# Redesigning a nanobody against a staphylococcal protein

Our target is a TIGR01741 family protein from Staphylococcus: MTFEEKLSQMYNKIASEISGMIPVEWEQVFTIAYVTDQAGEVIFNYTKPGSDELNYYSDIPKDCNVSKDIFKNSWYKVYRMFEELRETFKEEELEPWTSCEFDFTRDGKLNVSFDYIDWVNSEFG

Our starting nanobody, numbered sequentially along its chain, is: QVQLQESGGGLVQAGGSLRLSCKASGITLREFIVTWYRQAPGKERELVALIFPLGTTYTVDSVKGRFTISRDNVQNTVYLEMNNLKPEDTAVYYCNARSPSTRADYWGQGTQVTVSS

Predicted structure:
Amino acid sequence: MTFEEKLSQMYNKIASEISGMIPVEWEQVFTIAYVTDQAGEVIFNYTKPGSDELNYYSDIPKDCNVSKDIFKNSWYKVYRMFEELRETFKEEELEPWTSCEFDFTRDGKLNVSFDYIDWVNSEFG
Amino acid sequence: QVQLQESGGGLVQAGGSLRLSCKASGITLREFIVTWYRQAPGKERELVALIFPLGTTYTVDSVKGRFTISRDNVQNTVYLEMNNLKPEDTAVYYCNARSPSTRADYWGQGTQVTVSS
Repeated sequence: MTFEEKLSQMYNKIASEISGMIPVEWEQVFTIAYVTDQAGEVIFNYTKPGSDELNYYSDIPKDCNVSKDIFKNSWYKVYRMFEELRETFKEEELEPWTSCEFDFTRDGKLNVSFDYIDWVNSEFG
Repeated sequence: QVQLQESGGGLVQAGGSLRLSCKASGITLREFIVTWYRQAPGKERELVALIFPLGTTYTVDSVKGRFTISRDNVQNTVYLEMNNLKPEDTAVYYCNARSPSTRADYWGQGTQVTVSS
């Protein structure tokens, strides 16, 4: 399996897991994952069909009547998937990214990009 | 119009405590990654602590156990609680907010912290 084929499979699984955490109709999902050796976070916001208004992932348990425990478990699964994605870069001896933009639409369009800013040990100057 | 306003700096004796505030207007900080940086005279700006929208935090080793970052989304404010201050903590402290969705990047003007021996 090529590196590109492995990435494509991982992207599809990530999109599937994130979309499964949104229990209402949605049109676009905007995701960013921050992964470092010391810390990390995954944030995703979505739009509903016919609206550009952003709905925050952290409001899903309250707004959609979803168990906080179930939501947290799903979130950890998504975060682990981004950790695995970053580990795949290390296994290929590529520089490990520190943030990943992961945006997708209901109709299957996907935009993925990586950034290498050291959020934990950044220096500006 | 977006503004970040740091406050709570000042002169303090070594071993003392201060709490810095970064209050935002024109944006809602709950969706931002908020980072405190500091810059001492003649030195490069360095990251001190950061907090993610869901509350995950990181604090650099040199201040771990002494400094705590937190957020209050109701007050639209991020705090840096600084305890057991040392002269080496003397610096201008800056608040930075970065949006994960829009990629916007905002900076405050800074607040001076001076720790006397």

Every structure and binding effect here is inferred by computation, not observed in an experiment.

## 1. Positions 52, 54 and 56

We begin in the nanobody's CDR2 loop, taking phenylalanine 52 to tyrosine, leucine 54 to arginine and threonine 56 to tyrosine. This mutant is a poorer predicted binder. Neither it nor the start can be placed reliably on the target, so contacts offer no explanation.

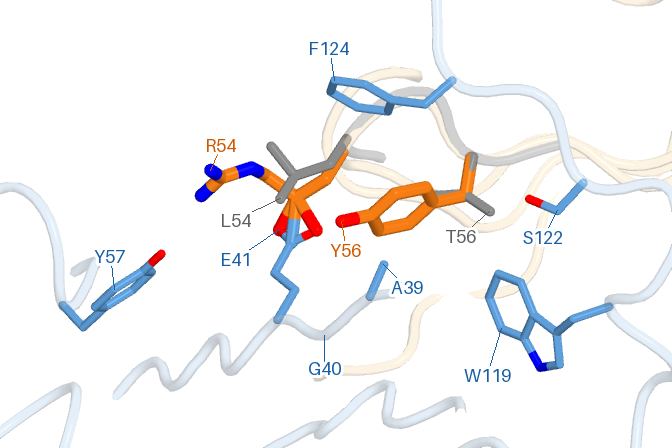
Arg54 and Tyr56 near target Glu41, Tyr57 and Trp119, with the old binder overlaid on the new pose, old side chains gray, new ones orange and target residues blue. Dashes in these pictures mark polar contacts in a single prediction; the discussion ignores those that don't recur across predictions.

## 2. Position 98

In CDR3, arginine 98 to tyrosine is expected to hurt. A positive charge gives way to an aromatic ring, but we cannot tell what either touches.

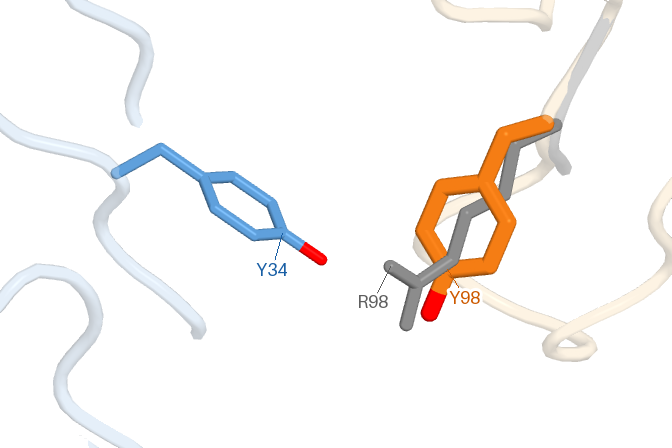
Arginine 98 to tyrosine near target Tyr34, with the old binder superimposed.

## 3. Positions 33, 53 and 58

Now take isoleucine 33 to leucine, proline 53 to leucine and tyrosine 58 to threonine. Together they give a predicted loss, again without a trustworthy pose to interpret.

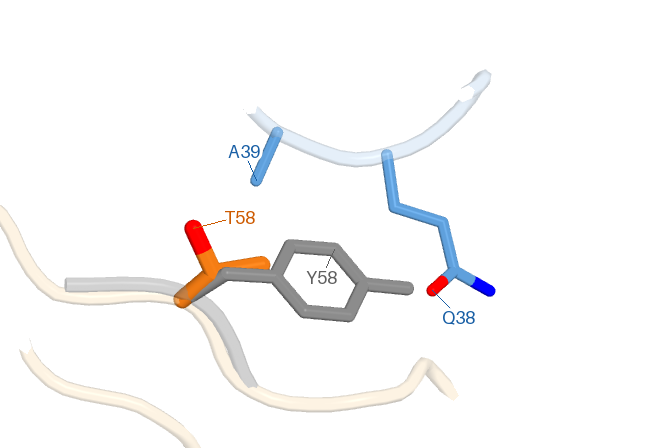
Tyrosine 58 to threonine near target Gln38 and Ala39, with the old binder superimposed.

## 4. Positions 33, 53 and 98

What about isoleucine 33 to methionine, proline 53 to arginine and arginine 98 to alanine? The set is expected to reduce affinity, and the binding geometry remains unresolved.

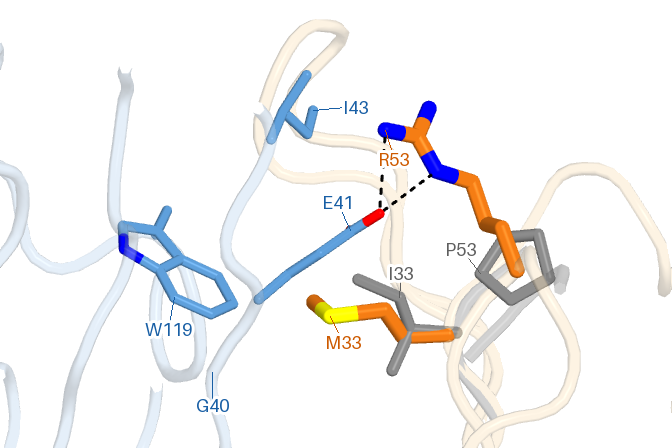
New Arg53 and Met33 near target Glu41, Ile43 and Trp119, with the old binder superimposed.

## 5. Position 52

Phenylalanine 52 to histidine makes a poorer predicted binder. The ring is smaller and more polar, but its partners are uncertain. Our starting sequence is still the running best.

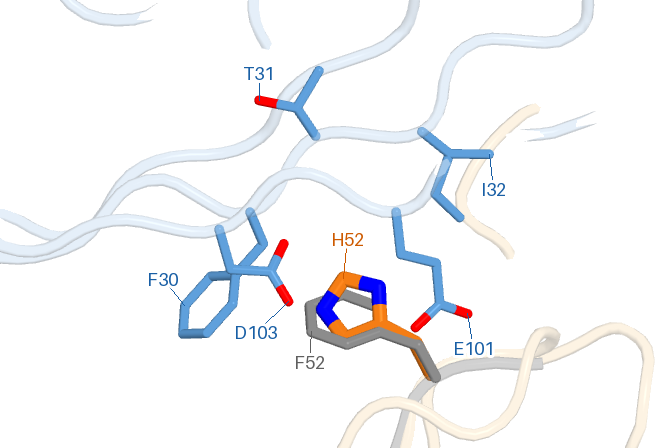
Phenylalanine 52 to histidine near target Phe30, Ile32 and Glu101, with the old binder superimposed.

## 6. Positions 31, 58 and 101

Here we have one swap per loop: glutamate 31 to histidine, tyrosine 58 to histidine and serine 101 to threonine. The result is a large predicted gain.

We now have a credible pose. The binder's His31 rests against target Tyr56, while its His58 touches target Val120 and hydrogen-bonds to that residue's backbone. Its Thr101 meets the target's Phe30 and Leu54 and hydrogen-bonds to target Asn45. Threonine, with both a methyl and a hydroxyl, plausibly suits that mixed patch, though we cannot credit any single swap. All three enter the running best.

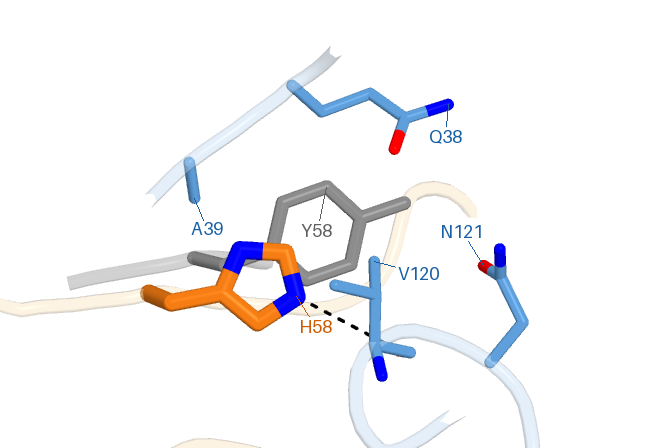
Tyrosine 58 to histidine beside target Ala39, Val120 and Asn121.

## 7. Position 55

Glycine 55 to arginine, in CDR2, leaves predicted binding essentially unchanged. Glycine has no stable partner, and arginine only grazes target Glu41. Contacts appear elsewhere, with target Glu123 and Phe124, without evident benefit. We keep glycine.

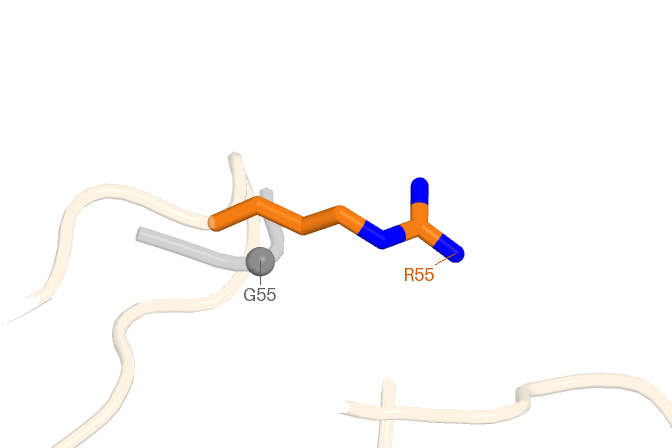
Glycine 55 to arginine, with no target residue near enough to draw.

## 8. Position 99

Serine 99 to aspartate, in CDR3, is expected to enhance affinity greatly. Neither side chain touches the target consistently, so direct contacts do not explain it.

Elsewhere, the binder's Tyr37 picks up target Glu123 and a hydrogen bond to the backbone of target Phe124, and binder Leu54 reaches target Phe71. Perhaps aspartate settles the loop and helps the whole nanobody seat itself. This mutant becomes the running best.

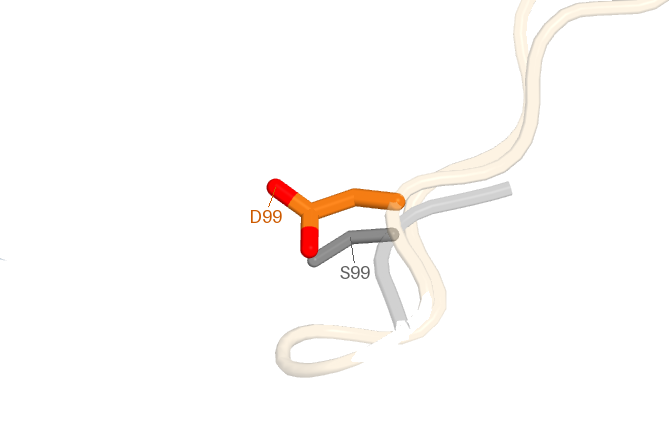
Serine 99 to aspartate, with no target residue within drawing range.

## 9. Position 52

Next comes phenylalanine 52 to aspartate, a large predicted loss. The ring nestles among target Tyr34, Glu41 and Trp119. Aspartate keeps only Glu41, bringing negative charges together. The pose moves, and binder Thr56 loses its hydrogen bond to that glutamate. Lost aromatic packing and repulsion probably both contribute, and Phe52 stays.

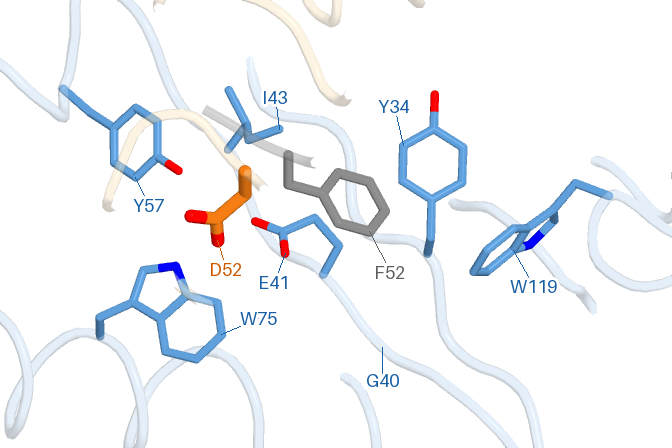
Phenylalanine 52 to aspartate among target Tyr34, Glu41 and Trp119.

## 10. Position 31

In CDR1, histidine 31 to isoleucine yields a much poorer predicted binder. Both residues lie against target Tyr56, but in the running best histidine also hydrogen-bonds to target Asp59, which a hydrocarbon side chain cannot do. Packing alone seems insufficient here, although contacts also rearrange elsewhere. We retain histidine.

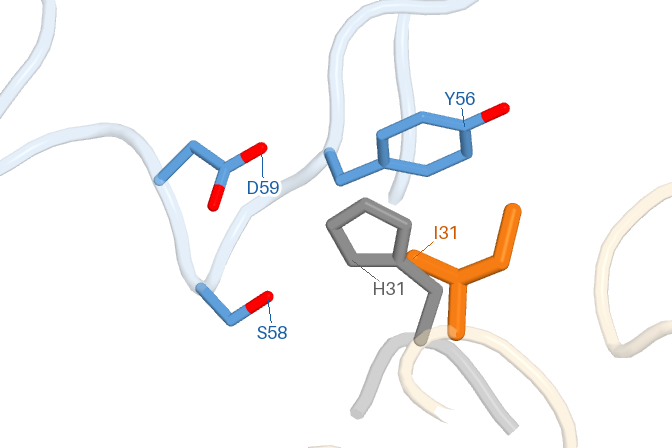
Histidine 31 to isoleucine beside target Tyr56, Ser58 and Asp59.

## 11. Positions 54, 98 and 100

Consider leucine 54 to glycine, arginine 98 to glutamate and proline 100 to alanine. The combination is expected to hurt badly, and we leave it behind.

In the running best, the leucine contacts target Tyr57, Ser58, Phe71 and Trp75, the arginine target Phe124, and the proline target Ile43. The mutant has no dependable pose. Trimming hydrophobic side chains, loosening loops or reversing a charge could each be responsible.

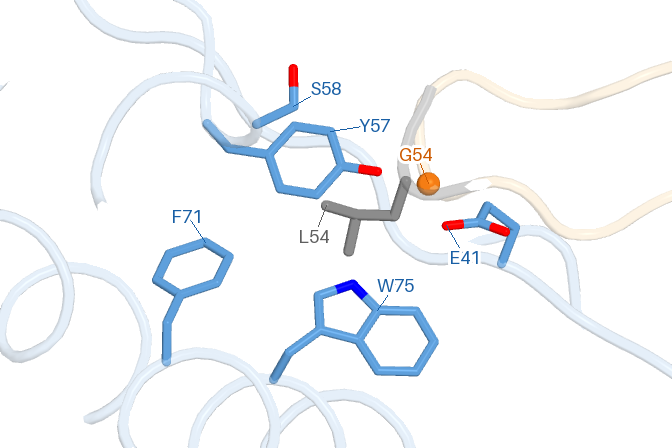
Leucine 54 to glycine, with target Tyr57, Phe71 and Trp75.

## 12. Positions 30, 56 and 58

Suppose we take arginine 30 to tyrosine, threonine 56 to tyrosine and histidine 58 to phenylalanine. We get a large predicted loss, so the running best stands.

Position 30 gives up a salt bridge to target Asp59 for a glancing touch. Position 56 trades its hydrogen bond with target Glu41 for packing against target Trp75. Position 58 still contacts target Ala39 and Val120 but loses its backbone hydrogen bond. Each swap removes a polar interaction, a likely cost that we cannot divide among them.

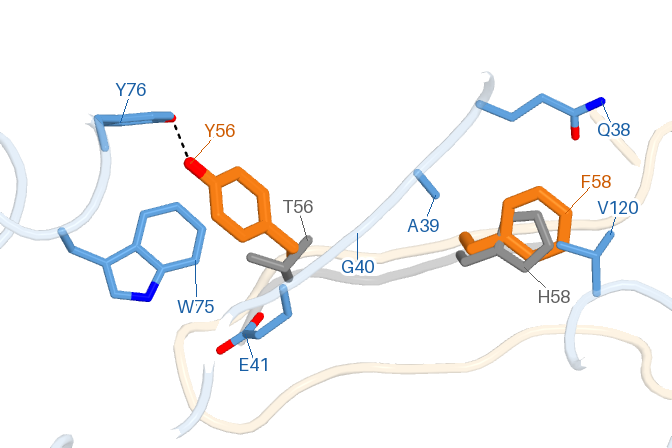
New Phe58 and Tyr56 near target Ala39, Glu41, Trp75 and Val120.

## 13. Positions 33, 50 and 54

Isoleucine 33 to asparagine, leucine 50 to valine and leucine 54 to phenylalanine are together expected to reduce affinity sharply.

Position 33 exchanges packing against target Tyr34, Ile43 and Phe124 for a hydrogen bond to that tyrosine. The shorter valine loses target Trp119 and Phe124, and the phenylalanine misses target Trp75. Thinner hydrophobic contact is the probable shared cause. None is carried forward.

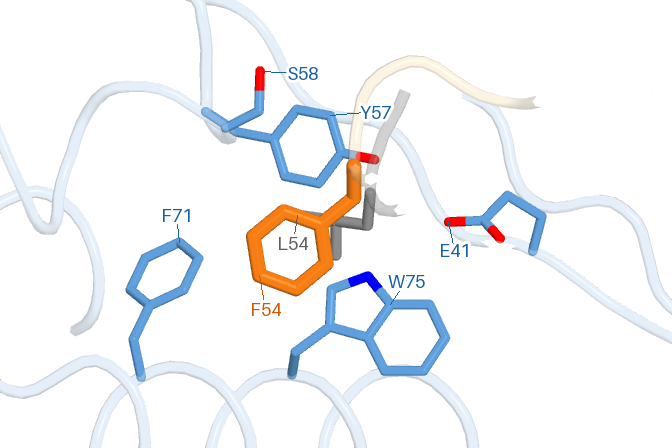
Leucine 54 to phenylalanine among target Tyr57, Phe71 and Trp75.

## 14. Position 98

We return to arginine 98 to tyrosine, and this time it gives a better predicted binder. Both side chains lean on target Phe124, but a neutral ring may suit that aromatic partner better. Binder Asp99 gains a hydrogen bond to target Tyr56, and CDR2 adds packing against target Gly40 and Glu41, although binder Tyr37 loses its hydrogen bond.

The same swap is a predicted loss in mutant 2, suggesting that it helps only once other residues establish the pose. Tyr98 joins the running best.

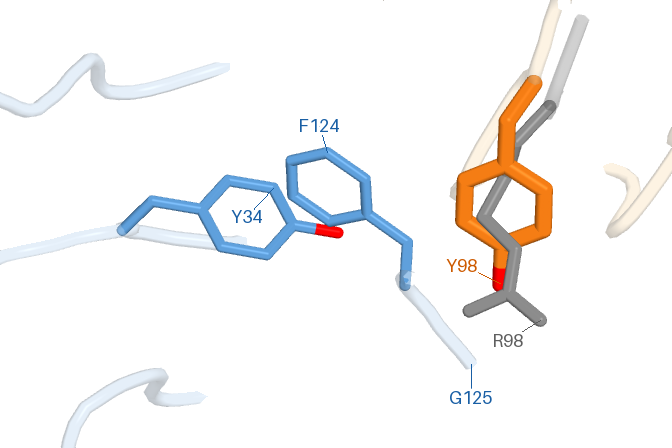
Arginine 98 to tyrosine beside target Tyr34, Phe124 and Gly125.

## 15. Position 54

Leucine 54 to isoleucine is predicted to be about neutral. Isoleucine still packs against target Glu41, Tyr57 and Trp75, but loses target Ser58 and Phe71, along with the backbone hydrogen bond to that glutamate. A similarly sized aliphatic residue apparently suffices. We keep leucine.

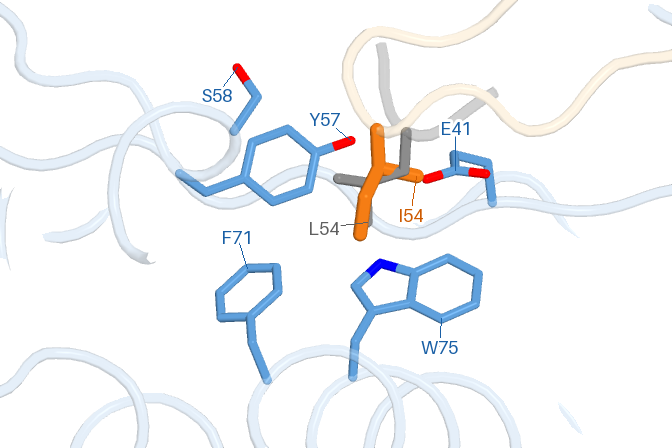
Leucine 54 to isoleucine among target Glu41, Tyr57 and Trp75.

## What this target wants

The overall best is mutant 14, a far better predicted binder than the start, carrying His31, His58, Tyr98, Asp99 and Thr101: QVQLQESGGGLVQAGGSLRLSCKASGITLRHFIVTWYRQAPGKERELVALIFPLGTTHTVDSVKGRFTISRDNVQNTVYLEMNNLKPEDTAVYYCNAYDPTTRADYWGQGTQVTVSS

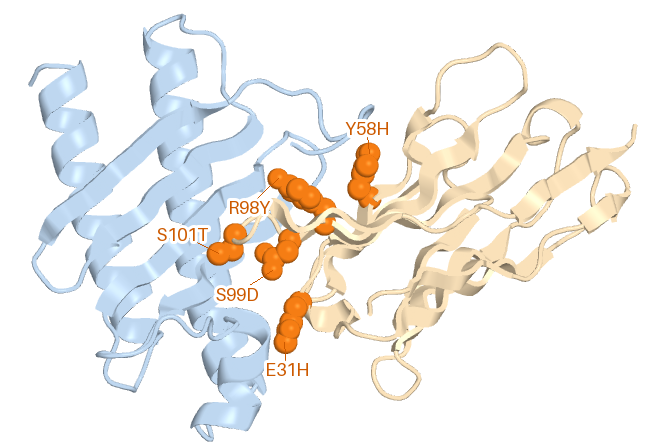
The whole complex, with the target pale blue, the binder pale orange and side chains that differ from the start as orange spheres.

The predictions favor a hydrophobic core on the binder: aliphatic Ile33 and Leu50, aromatic Phe52 and Tyr98, and Pro100, together covering the target's Tyr34, Ile43, Trp119 and Phe124. At position 54, either leucine or isoleucine suits the patch around target Tyr57 and Trp75.

Around that core, they favor polar partners: Arg30 and His31 for target Asp59, Thr56 for target Glu41, His58 for the backbone of target Val120, and Thr101 for target Asn45. Several of these core and polar preferences rest on grouped swaps. Aspartate at 99 is expected to help in its own right, perhaps indirectly.

The predictions argue against putting a negative charge beside target Glu41, shrinking the hydrophobic side chains, or trading those polar partners for packing alone.